Scientist: The target is the ribonuclease VapC from the Terrabacteria group, and the binder is a 63-residue minibinder.

Target sequence: MIYFDTSALVKLVCEEPETKALRAWMDERPTAGRATSSLARVELIRAVRHEGDAAIRLASMILVELDNVTMTFDLLDTAGALPFQLKSLDAIHLTSAMRFRGDLEAFVTYDRRLATAAHDAGLPVAAPA

Starting binder: MSRKYRRRQLAIFAAAPDLSPREFLEAFRELYREMKADPDSGFTPGQERFFEAMIAELERRLQ

Predicted starting complex, target first:
Amino acid sequence: MIYFDTSALVKLVCEEPETKALRAWMDERPTAGRATSSLARVELIRAVRHEGDAAIRLASMILVELDNVTMTFDLLDTAGALPFQLKSLDAIHLTSAMRFRGDLEAFVTYDRRLATAAHDAGLPVAAPA
Amino acid sequence: MSRKYRRRQLAIFAAAPDLSPREFLEAFRELYREMKADPDSGFTPGQERFFEAMIAELERRLQ
Repeated sequence: MIYFDTSALVKLVCEEPETKALRAWMDERPTAGRATSSLARVELIRAVRHEGDAAIRLASMILVELDNVTMTFDLLDTAGALPFQLKSLDAIHLTSAMRFRGDLEAFVTYDRRLATAAHDAGLPVAAPA
Repeated sequence: MSRKYRRRQLAIFAAAPDLSPREFLEAFRELYREMKADPDSGFTPGQERFFEAMIAELERRLQ
């Protein structure tokens, strides 16, 4: 399973310096499941909507293709307990990635604070570039 | 942190909806104790701080 936070998903919607490397890295892992938080339904759309309708449609297609981790009250309580100085949304991403029953192959983020916290929580962080 | 212990941590978090807060805390404590006793666990000082801080927060919530 590969988990993507919103900073990683933006690179799949919008061409950024890291986009080519990220797509190549994903293409090398075609059988890995791909997931994010249901929070991305808000975050990703709001992050790309200024790019126009084509970006919104692509973001919507990506969100349909990913497994979405539901934000249950129990998950939110766990996110609130995390000892890191993180934005609330980043704490939700980190907790969501920790909820997989199988092994997590990668936690993909380009946010440096979240990457450090994920590494300290024992997750395999990746930021292809 | 070795893959063995990461998988146990993920299993504990995945089981959280089926655990009481006290059961979740005890599972997390047990994992940490085993990792500290195992010279091949491979966890870093940052990961140690995470476990200690998480346990303290969960304890505070149960008081």

Where does the binder sit?

Colleague: Its first and third helices cover a patch of target helices and loops, where nonpolar Pro83, Phe84, Met98 and Ala121 lie among charged residues such as Arg99, Asp103 and Asp120. Every structure and outcome here is computed, and nothing is measured.

Scientist: What does mutating the binder's glutamine 9 to methionine do?

Colleague: Predicted binding is far stronger, and this becomes the working design. In helix 1, Gln9 rests on target Met98 and hydrogen-bonds to the Ala121 backbone. Met9 lies against both and adds Gly122. Nonpolar packing seems to outweigh the hydrogen bond, even though binder Arg6 loses its salt bridge to Asp103 and binder Leu10 leaves Asp103 and Leu104.

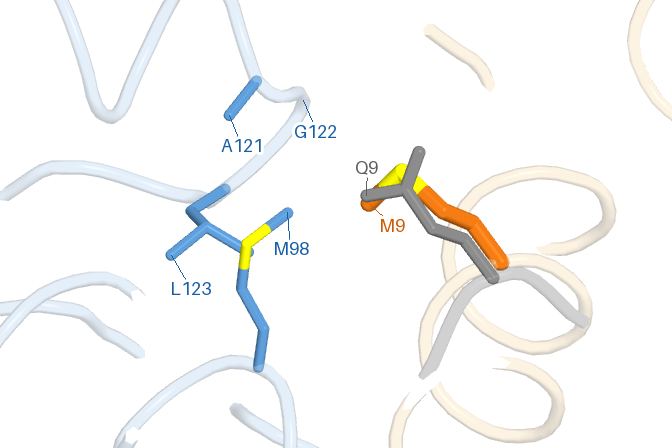
Glutamine 9 to methionine, with the old side chain gray, the new one orange, and target Met98, Ala121, Gly122 and Leu123 blue. Only one of the repeated predictions is pictured each time, with dashes for its possible hydrogen bonds; the text counts only contacts that most of the models share.

Scientist: And arginine 7 to glycine?

Colleague: That ranks far worse. Arg7, in helix 1, pairs with target Asp103, whereas the mutant has no reliable placement. The lost charge may matter, but so may glycine's tendency to loosen a helix.

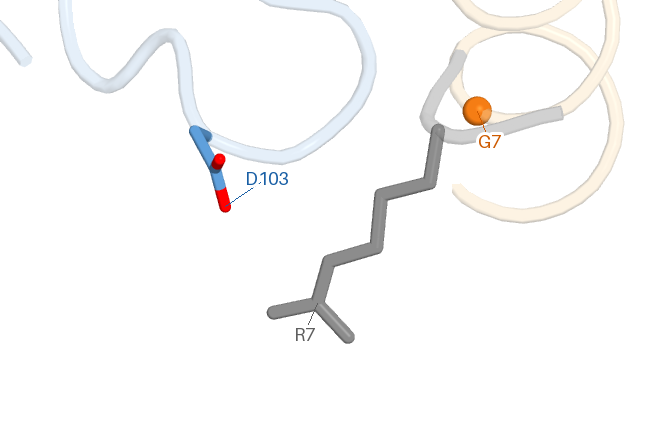
Arginine 7 to glycine, beside target Asp103.

Scientist: How about leucine 10 to methionine with phenylalanine 43 to methionine?

Colleague: This design ranks better, so both mutations are kept. Leu10, in helix 1, contacts only target Met98, while the longer, flexible Met10 also reaches Phe100 and Leu104. Binder position 43, in a loop, makes no lasting target contact either way. The contacts point to Met10, but the two effects aren't separated.

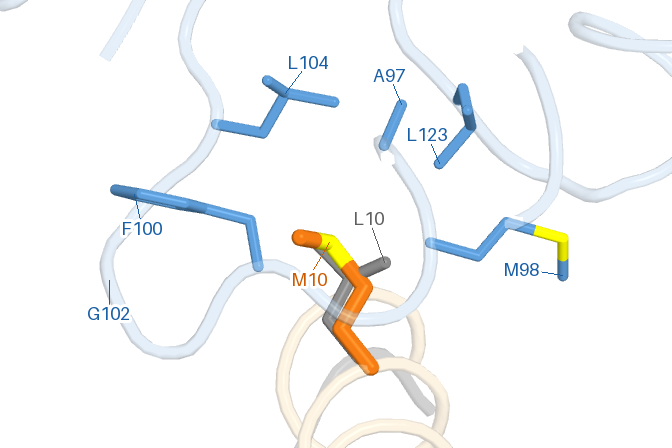
Leucine 10 to methionine, near target Met98, Phe100 and Leu104.

Scientist: Phenylalanine 50 to isoleucine, together with arginine 61 to methionine?

Colleague: Predicted binding is much weaker, with no trustworthy arrangement of the complex. Both sit in helix 3. Phe50 spans target Pro83, Phe84, Met98, Asp120 and Ala121, while Arg61 meets target Ala81 and hydrogen-bonds to the Gly80 backbone. Isoleucine lacks the broad ring and methionine's side chain cannot donate that bond, so either could be responsible.

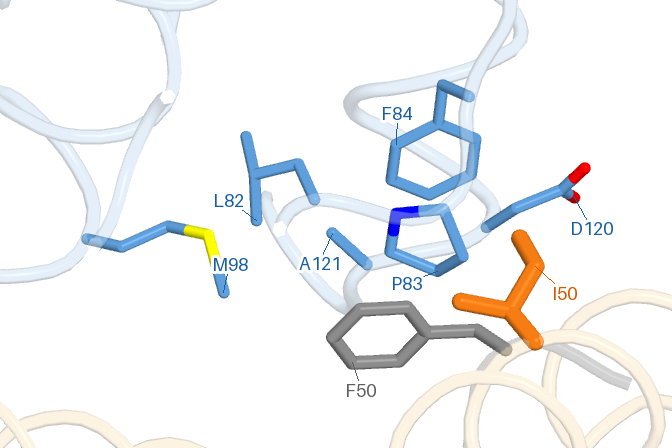
Phenylalanine 50 to isoleucine, overlaid on the earlier pose, near target Pro83, Phe84 and Met98.

Scientist: What about alanine 14 to glutamate and arginine 61 to glycine?

Colleague: The pair ranks far worse, and its position on the target is uncertain. Ala14, in helix 1, nestles against target Arg99 and Arg101, with a backbone hydrogen bond to the latter. Glutamate complements their charge but may not fit, while glycine removes the side chain reaching target Gly80 and Ala81.

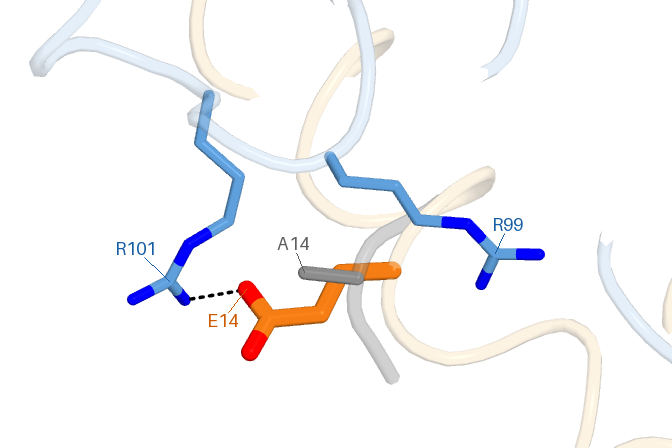
Alanine 14 to glutamate, beside target Arg99 and Arg101.

Scientist: Suppose we change phenylalanine 13 to isoleucine and alanine 53 to serine.

Colleague: Expected binding drops sharply, leaving no dependable pose. Phe13 in helix 1 covers target Thr78, Met98 and Arg99, and Ala53 in helix 3 touches target Pro83. Losing the ring could hurt, as could putting a hydroxyl against nonpolar proline.

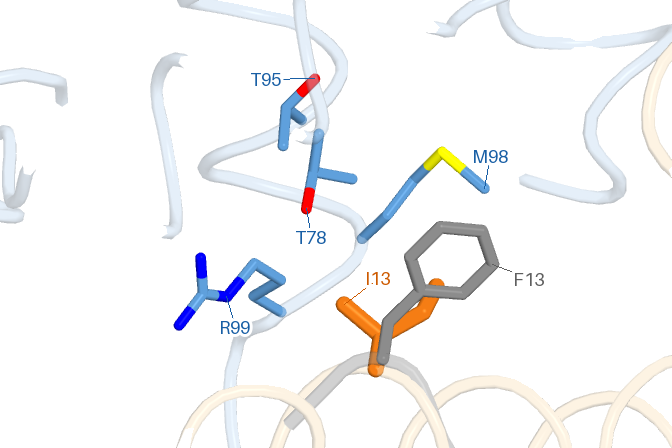
Phenylalanine 13 to isoleucine, overlaid on the earlier pose, near target Thr78, Met98 and Arg99.

Scientist: And phenylalanine 28 to methionine?

Colleague: It ranks far worse, and the binder can't be placed with confidence. Phe28, in helix 2, has no consistent target contact, so the interface doesn't explain this. It may support the binder's own fold.

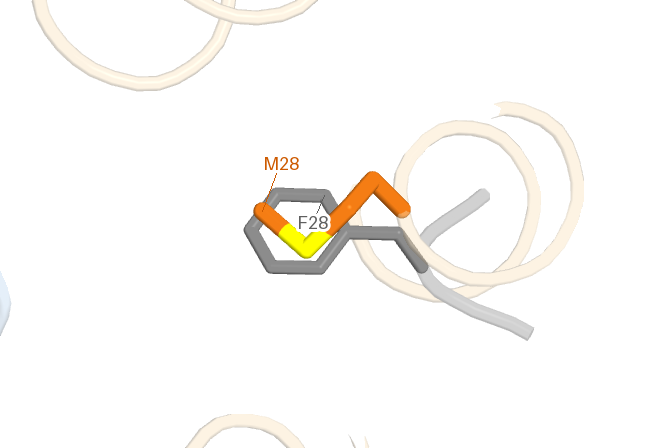
Phenylalanine 28 to methionine, with no target residue close enough to draw.

Scientist: What does phenylalanine 50 to leucine do alone?

Colleague: It greatly weakens predicted binding, and no clear docking remains. Leucine is also hydrophobic, so the target surface around Pro83, Phe84 and Met98 probably needs the ring's width and flatness. That fits the isoleucine design too.

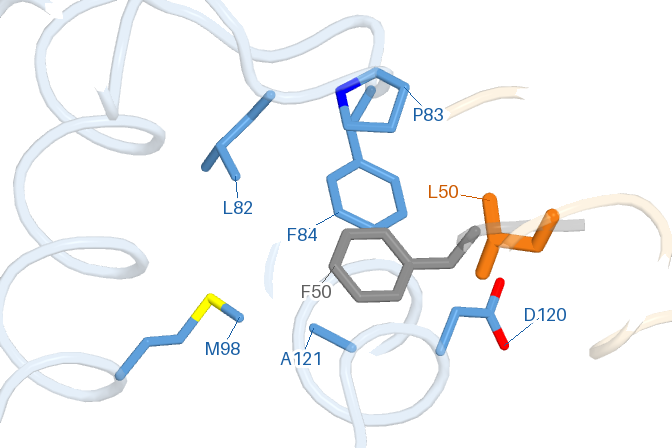
Phenylalanine 50 to leucine, overlaid on the earlier pose, near target Pro83, Phe84 and Met98.

Scientist: Methionine 9 to valine?

Colleague: That ranks far below the working design. Met9 presses against target Met98 and Ala121, which Val9 only grazes. Binder Phe50 also loses target Met98, although binder Phe13 gains Leu82. Being nonpolar apparently isn't enough here without methionine's reach.

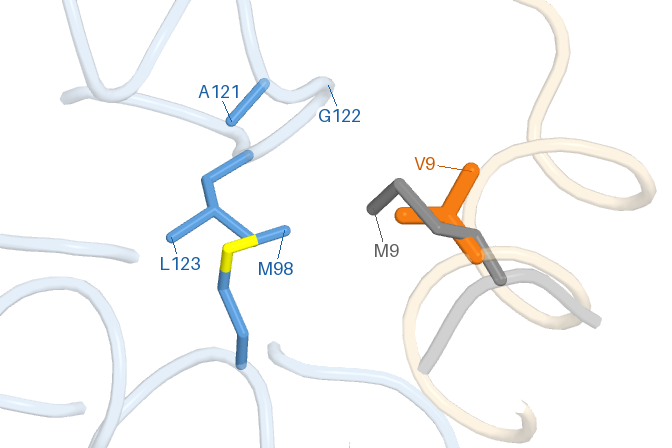
Methionine 9 to valine, near target Met98 and Ala121.

Scientist: How does arginine 6 to leucine fare with arginine 61 to methionine?

Colleague: Far worse, with no convincing bound position. Arg6, in helix 1, lies along target Pro124, and Arg61 supplies the hydrogen bond to target Gly80. Both long, charged side chains become nonpolar. Arg61 is a recurring suspect, but each design replacing it carries another mutation.

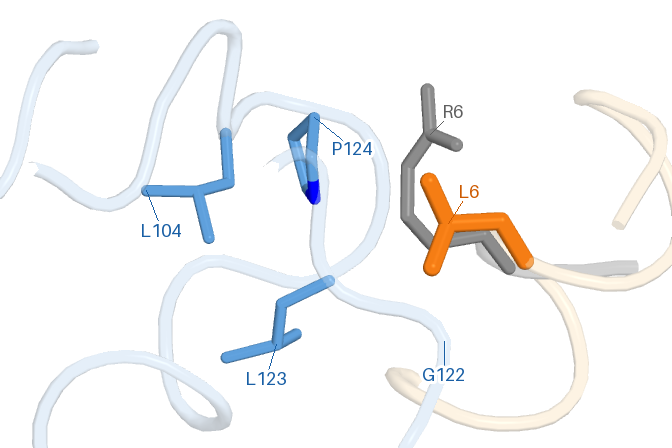
Arginine 6 to leucine, near target Gly122, Leu123 and Pro124.

Scientist: And phenylalanine 13 to glutamine with alanine 16 to glycine?

Colleague: Predicted binding is far weaker, and the pose is unresolved. Glutamine puts a polar amide where the ring covers target Thr78, Met98 and Arg99. Ala16 only brushes target Asp74, but glycine there could destabilize helix 1.

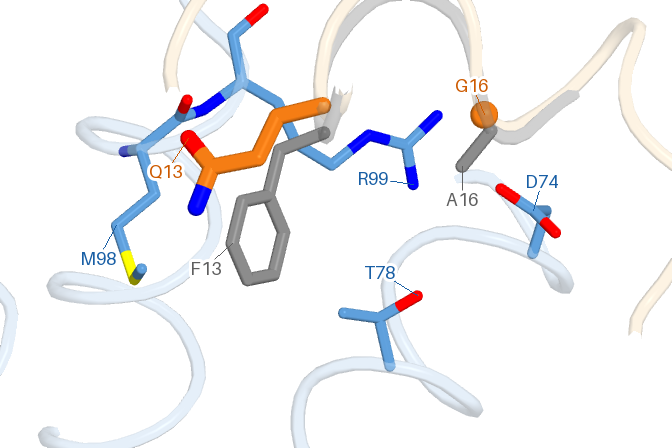
Phenylalanine 13 to glutamine and alanine 16 to glycine, overlaid on the earlier pose, near target Asp74, Thr78, Met98 and Arg99.

Scientist: What happens with alanine 14 to glycine?

Colleague: The design ranks much worse. Without the methyl group, contact with target Arg99 and Arg101 becomes marginal and the backbone hydrogen bond disappears. Binder Phe50 also loses target Asp120. Alanine probably provides both a close fit and a steadier helix.

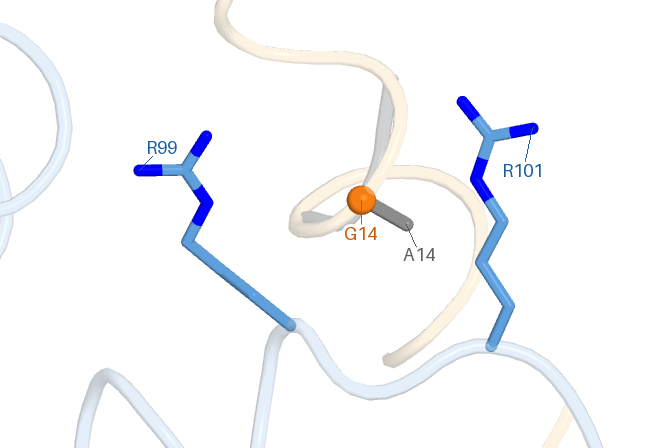
Alanine 14 to glycine, beside target Arg99 and Arg101.

Scientist: Arginine 7 to histidine, plus alanine 16 to valine?

Colleague: Predicted binding is stronger, and both join the working design. Arg7 by now only skims target Asp103, and His7 skims Gly102 instead. The bulkier Val16 keeps a faint contact with target Asp74 and adds another with Thr78. Such light contacts don't explain the gain, though they suggest that position 7 can do without a salt bridge.

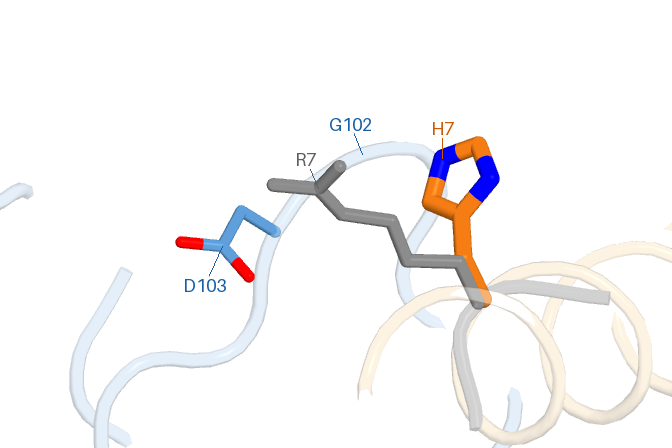
Arginine 7 to histidine, near target Gly102 and Asp103.

Scientist: How about arginine 6 to lysine and methionine 10 to phenylalanine?

Colleague: That ranks far worse, without a credible pose. In the working design, Arg6 meets target Gly122 and Pro124, and Met10 fits among target Met98, Phe100, Leu104 and Leu123. A rigid ring may crowd that space, though lysine, despite keeping the charge, could also pack differently.

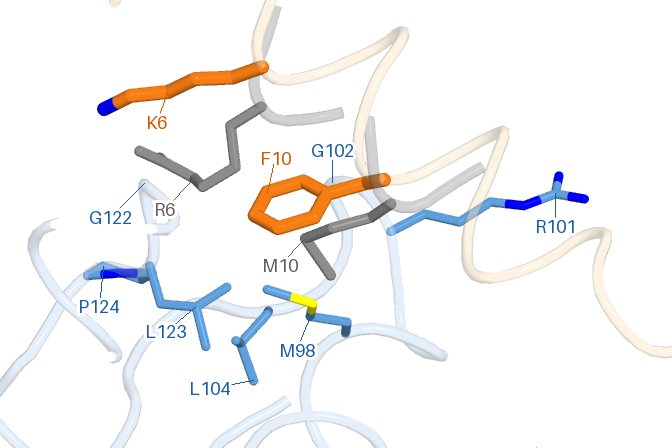
Methionine 10 to phenylalanine and arginine 6 to lysine, near target Met98, Leu104, Leu123 and Pro124.

Scientist: And methionine 10 to leucine with glycine 46 to glutamate?

Colleague: Predicted binding is weaker. Leu10 keeps target Met98 and Leu104 but loses Phe100 and Leu123. In helix 3, Glu46 presses on target Asp120, which Gly46 hardly reaches, bringing like charges together. Either could contribute. Elsewhere, binder Phe13 gains a backbone hydrogen bond to Arg99, but binder Arg3, Arg6 and Met9 lose target Asp103, Gly122 and Ala121, respectively.

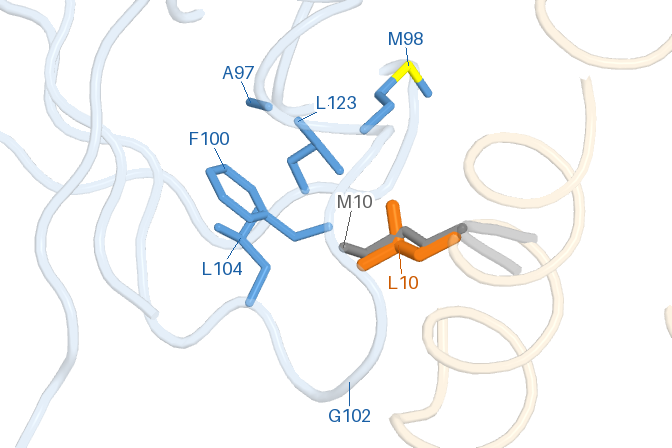
Methionine 10 to leucine, near target Met98, Phe100, Leu104 and Leu123.

Scientist: What about methionine 10 to phenylalanine with phenylalanine 13 to leucine?

Colleague: It ranks far worse, and the complex has no well-defined arrangement. The mutations put a ring where flexible Met10 fits and remove the one covering target Thr78, Met98 and Arg99. Both positions stay hydrophobic, which suggests that shape matters at one or both.

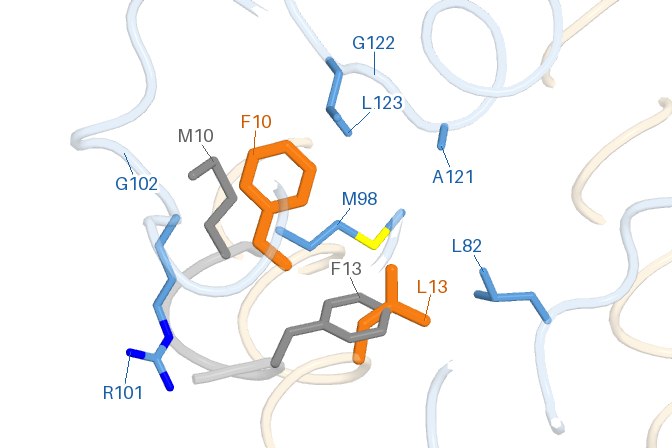
Methionine 10 to phenylalanine and phenylalanine 13 to leucine, near target Leu82, Met98 and Leu123.

Scientist: Which design is best overall?

Colleague: The one carrying His7, Met9, Met10, Val16 and Met43. It ranks far better than the start, and its predicted interface is confident.

Final binder: MSRKYRHRMMAIFAAVPDLSPREFLEAFRELYREMKADPDSGMTPGQERFFEAMIAELERRLQ

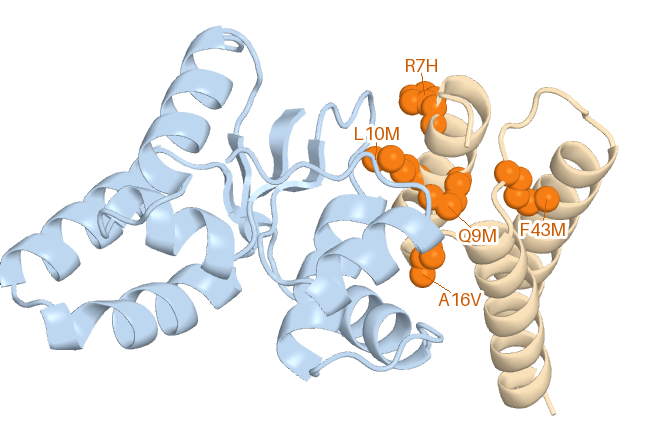
The whole final complex, with the target pale blue, the binder pale orange, and side chains that differ from the start as orange spheres.

Scientist: So what does this target want from a binder?

Colleague: The predictions favor closely fitted nonpolar packing around target Met98. Single mutations make the clearest case for a long methionine at binder position 9, an aromatic ring at 50 and alanine at 14. Paired mutations suggest, less firmly, flexible methionine at 10, phenylalanine at 13 and a hydrogen-bonding arginine at 61. The best design also retains two untested polar links, from binder Arg3 to target Asp103 and from binder Gln47 to the target's His119 backbone.

They disfavor glycine in helix 1, smaller replacements for the interface rings, and probably a ring at position 10. They also favor keeping binder Phe28, which seems to matter without steadily touching the target.